Fitting a nanobody to a Legionella CheW-like domain

An arginine stands out on one strand of this target, flanked by a proline and a second arginine, in a site that mixes positive charge with hydrophobic patches. The target is a CheW-like domain-containing protein from Legionella, and the binder is a 125-residue nanobody. All structures and binding effects here are computed predictions, not experimental measurements.

Target sequence: MQFEKNIEYSQLRLSKIVEEKQAFIRFVMCGSYYALDFQHVNEVVEIPVITPYPETIPGHLGVVNLSGQILPVLDFTGEYIKINRISSLQNSGLLLVVNFTKDNPFGLIIKHPRRVEAAKKLLTSSTINIDGLPVRILRQCDFDSKENES

Starting nanobody: DVQLVESGGGSVQAGGSLRLSCAASGKTSSIFAMGWFRQAPGKEREGVAAGLRGLGFTYYADSVKGRFTVSLDNAENTVYLQMNSLKPEDTALYYCAAAEELGYNFLPVEDFAYWGQGTQVTVSS

Computed backbone of the complex, before any changes:
């Protein structure tokens, strides 16, 4: 009786764990695959005119105006500023607007967005395999300004 | 695989309204965008309107902005096109389409991998 109850509970608990999934937007930046939680996606839009800063700010490409909202466009990989093509970026992808905190949305230049799901138990690592490809999961801590300022 | 079935086409006088619907079935969890395209006789297929699943954002061709509304019911995997103030130039075969992934744009034909058979919309003057 008690042994059979414990087996039933364990099987039910395992079934719940296997079925728990989280939705991500998976995309490409500079030839590498990234994903972030769908709940932090504000929008995906055509890239507006990017206004560069008067002086270079590490990790930033400039700002955009989205229907009156000014937000920074970040250079997460560090590769966009190196190739100095900021004026041509508007035809090179889409703008992913991310909001980990409601007061500080920012944009990323991306290509090839798609929706993917992954089991929550696989999210103990910053890189997971999705459809045979290594995908880096981006979290708020990956955009900590202290790391970008060093 | 994904299958798309359109309905709601028909004939209407100019200034009238029609509502198209399209039900997706199969492996629908992979769909990122759903939308509507149209092809008039002798013309190339063109994008009309699309929406992103789960994000609530919609995109329109300039020729239909303010007259057409696309909406998605993600729970039932259904996309709708409400067409108001119809004009004779809106006469076309309307296709439902779905994309698993977009490239650089929201309405390019080449990004949409799944297509319905089409439903005829005829607007008489």
């Amino acid at each position: 009786m008690q042994f059979e109850k414990n087996i039933e509970y364990s099987q039910l608990r395992l079934s719940k764990i296997v079925e728990e999934k989280q939705a991500f937007i998976r995309f490409v930046m500079c030839g590498s695959y990234y994903a972030l939680d769908f709940q932090h996606v504000n929008e995906v839009v055509e890239i507006p005119v990017i206004t560069p800063y008067p002086e270079t700010i590490p990790g930033h490409l400039g700002v955009v105006n989205l229907s009156g909202q000014i937000l920074p466009v970040l250079d997460f990989t560090g590769e966009y500023i190196k190739i100095n093509r900021i004026s041509s970026l508007q035809n090179s992808g889409l703008l992913l607007v991310v909001n980990f905190t409601k007061d500080n949305p920012f944009g990323l230049i991306i290509k090839h967005p798609r929706r993917v799901e992954a089991a929550k138990k696989l999210l103990t690592s910053s890189t997971i395999n999705i459809d045979g490809l290594p995908v880096r999961i981006l979290r708020q801590c990956d955009f900590d300004s202290k790391e970008n300022e060093s | 695989d994904v299958q798309l079935v359109e309905s709601g086409g028909g004939s209407v006088q100019a200034g009238g309204s029609l509502r198209l619907s399209c039900a997706a079935s199969g492996k629908t969890s992979s769909i990122f965008a759903m939308g509507w395209f149209r092809q008039a006789p002798g013309k190339e297929r063109e994008g009309v309107a699309a929406g992103l699943r789960g994000l609530g954002f919609t995109y329109y061709a300039d020729s239909v902005k303010g007259r057409f509304t696309v909406s998605l019911d993600n729970a039932e995997n259904t996309v709708y096109l409400q067409m108001n103030s119809l004009k004779p130039e809106d006469t076309a075969l309307y296709y439902c389409a779905a994309a698993e992934e977009l490239g650089y744009n929201f309405l390019p034909v080449e990004d949409f991998a799944y297509w319905g058979q089409g439903t005829q919309v005829t607007v008489s003057s």

Numbering runs sequentially along each chain, with no antibody scheme. That arginine is the target's Arg114, and the nanobody approaches it and the surrounding surface with all three CDR loops. Each mutant is built on and compared with the template, meaning the best design so far.

What happens when the binder's Tyr104, in CDR3, changes to Ile? Prediction: the mutant outperforms the template in silico. Tyrosine packs against the target's Gly93 and Lys111, and isoleucine keeps the same partners. A compact aliphatic group may suit the exposed glycine backbone and the lysine's hydrocarbon stem, though the contacts alone do not explain the gain. Ile104 is carried forward.

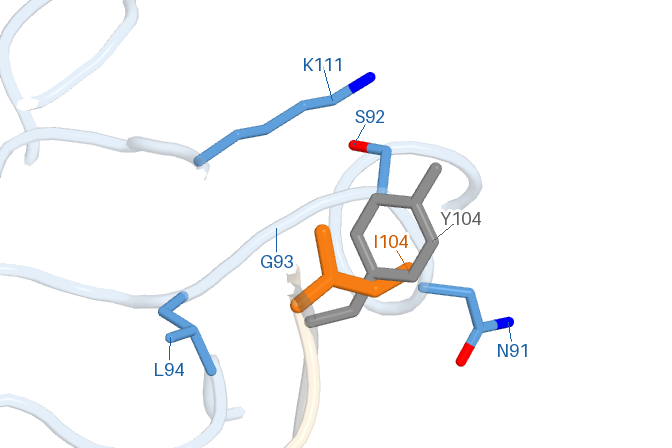
Tyr104 to Ile near Gly93 and Lys111, with the old side chain gray, the new one orange and target residues blue. Dashes in these pictures mark polar contacts in a single prediction; the text follows the consensus of the predictions, so the two can differ.

How does Gly103 to Met, next door in CDR3, fare? Prediction: it underperforms in silico by a wide margin. The glycine makes a backbone-to-backbone hydrogen bond with the target's His112, whereas the mutant has no reliable bound pose. Such a close approach of main chains may leave no room for a side chain, or require a bend that glycine adopts most easily.

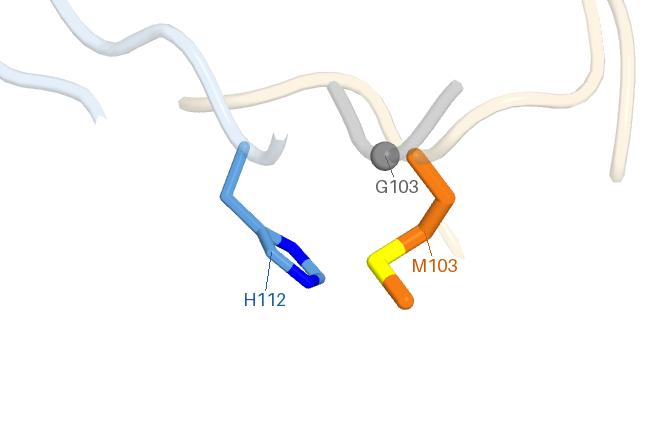
Gly103 to Met beside the target's His112.

What about Glu101 to Arg together with Gly103 to Tyr? Prediction: the pair badly underperforms in silico. The binder's Glu101 forms salt bridges with the target's Arg26 and Arg114 and a hydrogen bond with His112. After the change, the nanobody cannot be placed with confidence. Positive charge among arginines and a ring in place of glycine are both plausible causes.

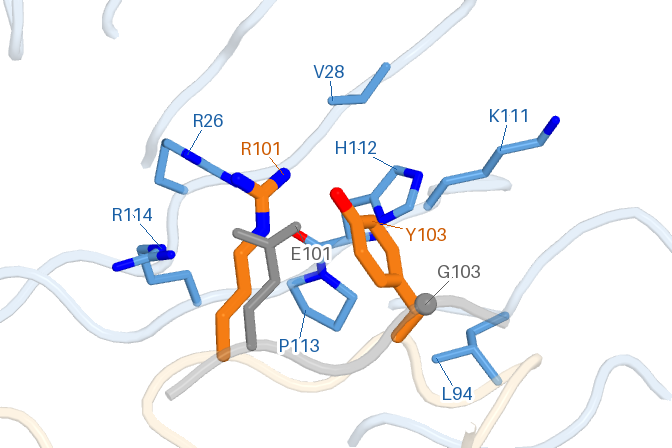
Glu101 to Arg and Gly103 to Tyr, laid onto the template's pose near Arg26, His112 and Arg114.

What does Phe32 to Tyr do in CDR1? Prediction: this mutant strongly underperforms in silico. Phenylalanine rests on the target's Ile25, Pro113, Arg114 and Arg115. Tyrosine hydrogen bonds to the Pro113 backbone but loses Ile25 and Arg115, and the pose shifts. The binder's Leu55 leaves Val41 for Ile25, Pro113 and Arg115, while its Glu100 loses a salt bridge with Arg114. Accommodating the hydroxyl seems to cost more than its bond returns.

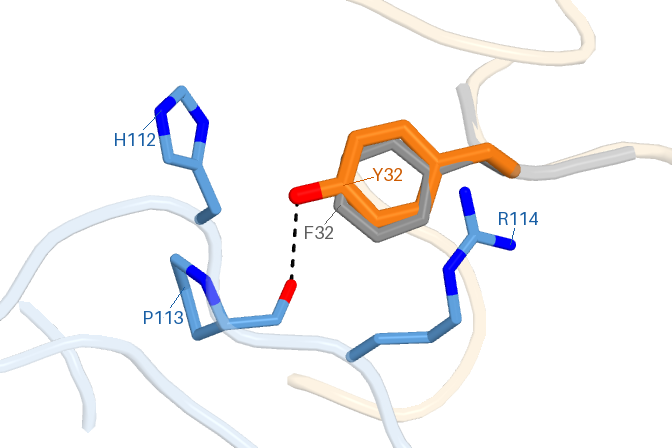
Phe32 to Tyr near His112, Pro113 and Arg114, with the old binder laid onto the new pose.

And Phe57 to Tyr, in CDR2? Prediction: here the mutant outperforms the template in silico. In the template, the phenylalanine only grazes the target's Glu43. Tyrosine packs against Val45 and hydrogen bonds to Glu46, and the binder's Leu55 picks up Val44. An underused ring apparently benefits from a hydroxyl when a polar partner is within reach. Tyr57 joins the template.

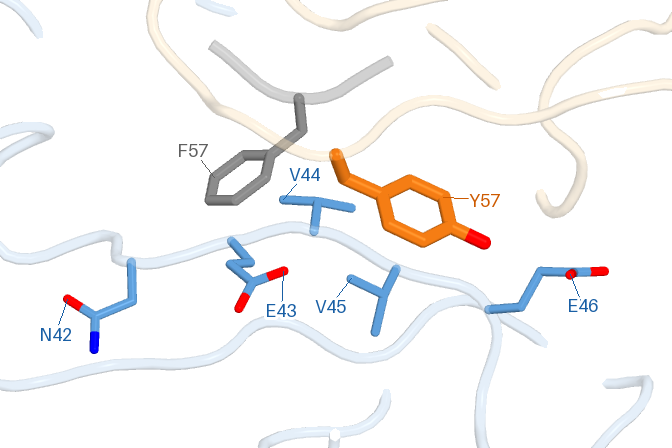
Phe57 to Tyr alongside target residues Asn42 to Glu46.

What follows from Glu100 to Met in CDR3? Prediction: the mutant roughly matches the template in silico. The salt bridge with the target's Arg114 gives way to faint contact with Pro113, Arg114 and Arg115. That bridge looks dispensable, perhaps because the binder's Glu101 also pairs with Arg114. With no clear gain, the template keeps Glu100.

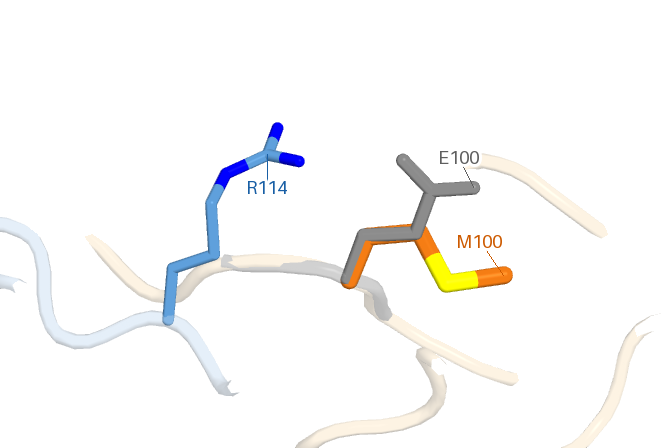
Glu100 to Met beside the target's Arg114.

How does CDR3 respond to Leu102 to Asn? Prediction: the result underperforms in silico, and the drop is large. Leucine packs on the target's Pro113 while its backbone hydrogen bonds with His112 and Pro113. With asparagine, no dependable pose emerges. A polar amide is probably a poor cover for the proline ring, and leucine's packing may help hold the backbones together.

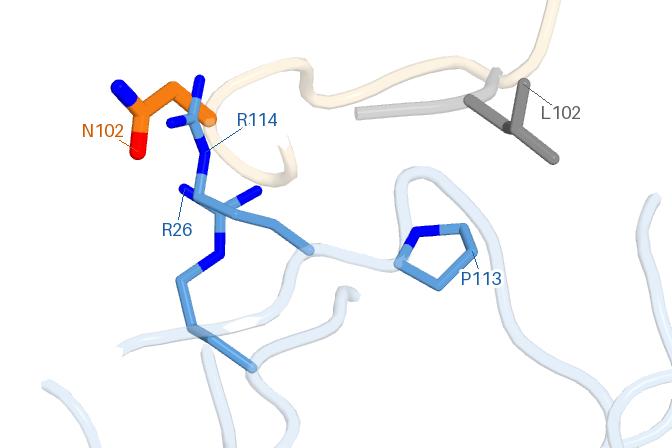
Leu102 to Asn, laid onto the template's pose near Arg26, Pro113 and Arg114.

What if Arg53 to Ile in CDR2 accompanies Glu101 to Tyr in CDR3? Prediction: the combination heavily underperforms in silico. Isoleucine removes a positive charge close to the target's Arg115 and just brushes Phe38. Tyrosine still packs on His112 and Arg114 but lacks glutamate's salt bridges and hydrogen bond. The binder's Tyr57 and Glu100 also lose their bonds to Glu46 and Arg114, respectively. Lost charge pairing is a likely cause, although neither substitution is tested alone.

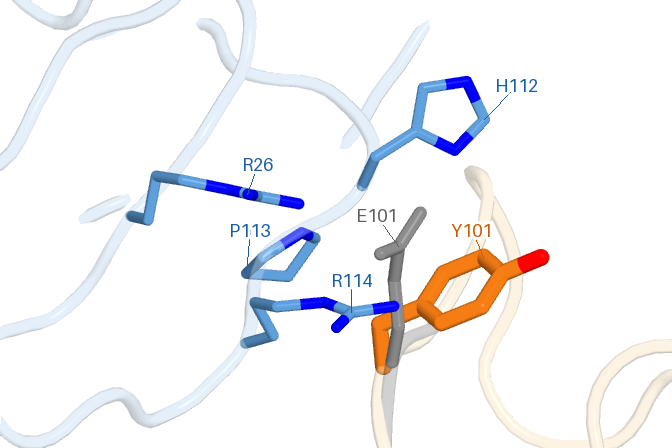
Glu101 to Tyr among the target's Arg26, His112, Pro113 and Arg114.

What comes of Tyr57 to Phe with Ile104 to Ala? Prediction: this version underperforms in silico by a long way. Phenylalanine gives up the target's Val45 and Glu46 and finds no stable replacement, and the binder's Leu55 loses Val44. Alanine keeps Lys111 but no longer reaches Ser92 and Gly93, which isoleucine covers in this template. The reversal at 57 agrees with the earlier gain from tyrosine, while alanine's share of the loss is uncertain.

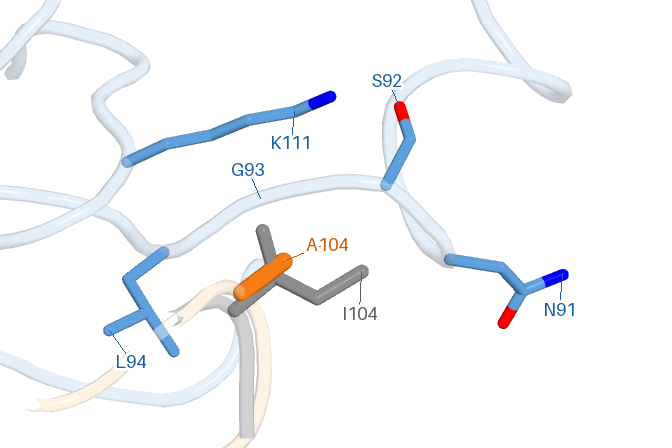
Ile104 to Ala near the target's Ser92, Gly93 and Lys111.

How do Gly54 to Leu in CDR2 and Asn105 to Ser in CDR3 work together? Prediction: they outperform the template in silico. Glycine hardly meets the target's Phe38, whereas leucine packs on both Phe38 and Arg115. Position 105 only skims Leu94 before and after. Elsewhere, the binder's Tyr59 gains a hydrogen bond to Glu46 as Tyr57 loses one, and Phe32 and Phe106 release Arg115 and Val44, respectively. Filling space beside the target's aromatic ring is a reasonable explanation, but the gain belongs to the pair, and both are kept.

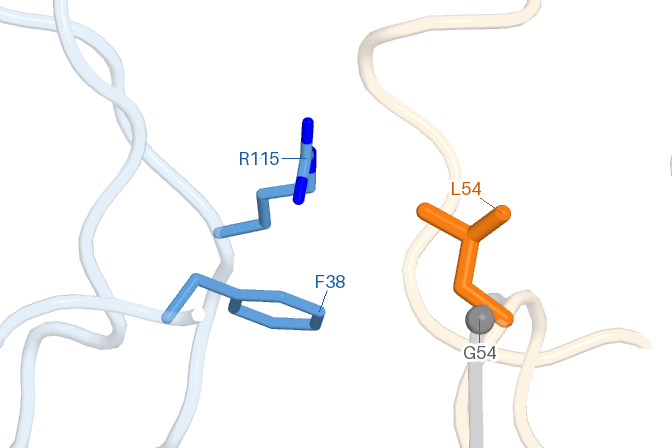
Gly54 to Leu beside the target's Phe38 and Arg115.

What is the effect of Leu55 to Ile in CDR2 plus Phe106 to Tyr in CDR3? Prediction: the mutant markedly underperforms in silico. Isoleucine retains leucine's contacts with the target's Phe38 and Val41. Tyrosine keeps Val45 and Leu94 and trades packing on Glu46 for a hydrogen bond to the Val44 backbone, while the binder's Phe32 regains Arg115. These modest changes do not account for so large a loss, and either substitution could be responsible.

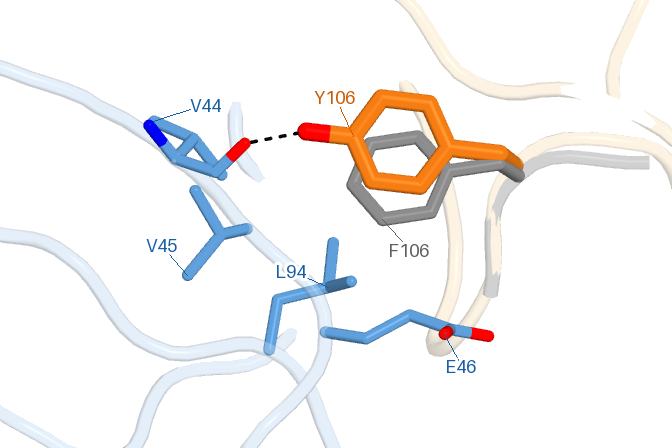
Phe106 to Tyr near the target's Val44, Val45, Glu46 and Leu94.

How does CDR2 take Leu54 to Ser with Gly56 to Ser? Prediction: the pair underperforms in silico. Serine at 54 makes only glancing contact with the target's Phe38 and Arg115, where leucine packs. Position 56 has no lasting target contact in either form, and the binder's Phe106 recovers Val44. The result fits a need for hydrophobic bulk at 54, though replacing Gly56 could also strain the loop.

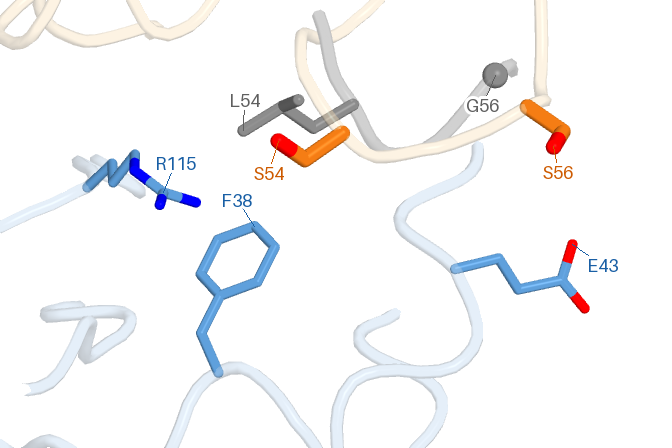
Leu54 to Ser and Gly56 to Ser near the target's Phe38, Glu43 and Arg115.

Where do Glu101 to Phe and Gly103 to Ile lead? Prediction: to a mutant that severely underperforms in silico. Its pose is too uncertain to assign contacts. Phenylalanine cannot reproduce glutamate's salt bridges with the target's Arg26 and Arg114, and branched isoleucine may crowd the backbone bond to His112. Either could be enough.

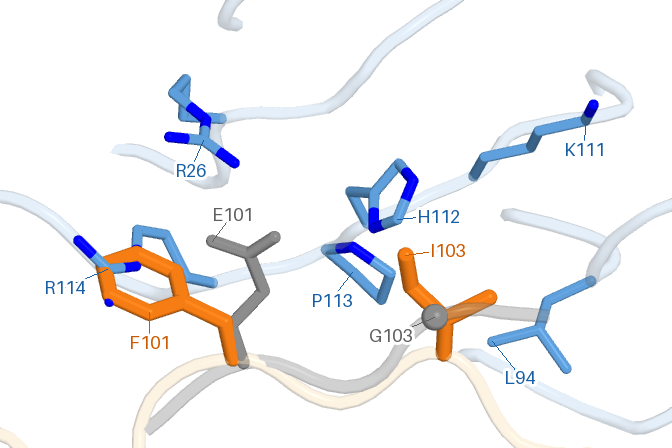
Glu101 to Phe and Gly103 to Ile, laid onto the template's pose near Arg26, His112 and Arg114.

What about Leu55 to Ile paired with Glu101 to Trp? Prediction: this design also underperforms in silico, by a large margin. The template's leucine sits on the target's Phe38 and Val41, and its glutamate engages Arg26, His112 and Arg114, but the mutant settles into no credible pose. A bulky, neutral indole seems ill suited to that basic cluster. However, Ile55 also appears in an earlier weak mutant, so the blame cannot be divided.

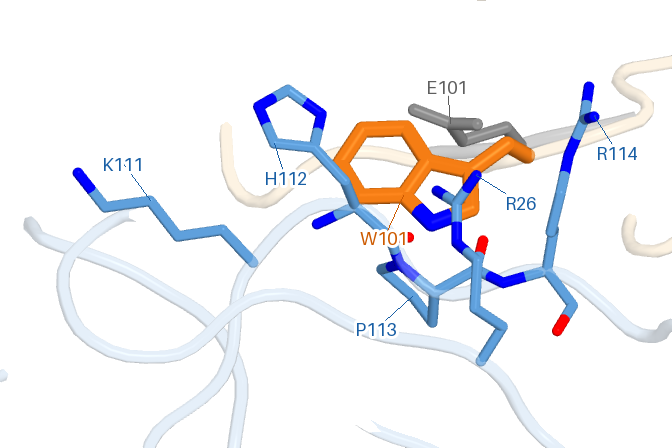
Glu101 to Trp, laid onto the template's pose near Arg26, His112 and Arg114.

What happens with Glu100 to Gln and Leu102 to Thr? Prediction: together they sharply underperform in silico. The template has a salt bridge from 100 to the target's Arg114, plus packing and a backbone bond from 102 to Pro113. The mutant has no trustworthy placement. Since methionine is tolerated at 100 and asparagine alone is damaging at 102, the small, polar threonine is the likelier cause.

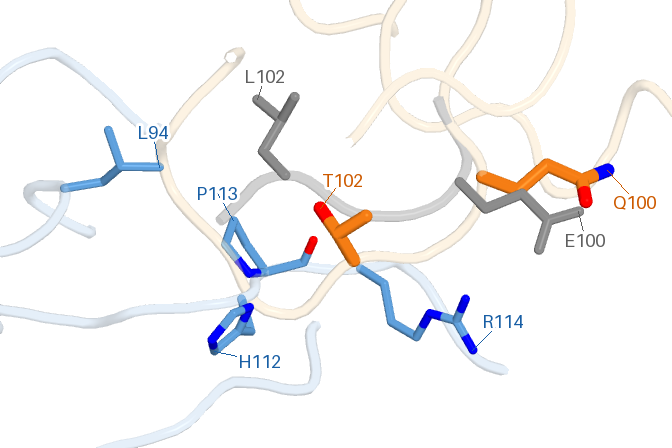
Leu102 to Thr and Glu100 to Gln, laid onto the template's pose near His112, Pro113 and Arg114.

The best design carries Gly54 to Leu, Phe57 to Tyr, Tyr104 to Ile and Asn105 to Ser. It far outperforms the starting nanobody in silico, with a confidently predicted interface.

Final nanobody: DVQLVESGGGSVQAGGSLRLSCAASGKTSSIFAMGWFRQAPGKEREGVAAGLRLLGYTYYADSVKGRFTVSLDNAENTVYLQMNSLKPEDTALYYCAAAEELGISFLPVEDFAYWGQGTQVTVSS

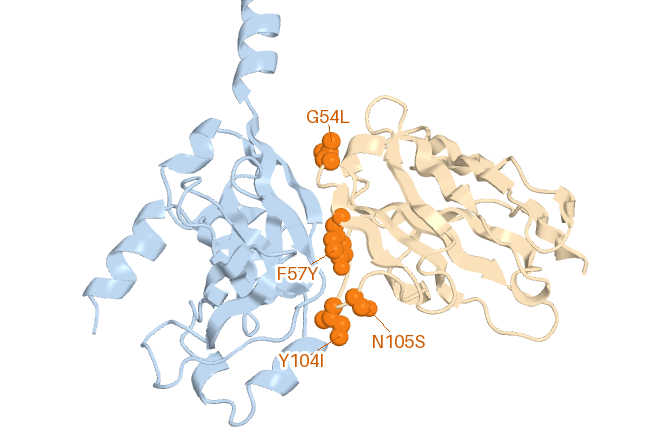
The final complex, with the target pale blue, the binder pale orange and side chains that differ from the start as orange spheres.

For this target, the predictions favor a CDR3 with glutamate at 101 facing Arg26, His112 and Arg114, hydrophobic leucine at 102 on Pro113, and glycine at 103 against the His112 backbone. They disfavor a polar residue at 102 or a side chain at 103. Every mutant lacking Glu101 fares poorly, although each carries another substitution, while the charge at 100 appears optional.

Around that core, the predictions favor hydrophobic cover from the binder: Phe32 on Ile25 and Pro113, Leu54 and Leu55 around Phe38, Ile104 over Gly93 and Lys111, and Phe106 on Val45 and Leu94. The evidence for 54, 55 and 106 comes only from paired substitutions. Tyrosine suits position 57, which in the final model bonds to the target's Glu46 backbone while Tyr59 also bonds to that residue. The same added hydroxyl is best avoided at 32, where the modelled new bond comes with a shifted pose and lost contacts.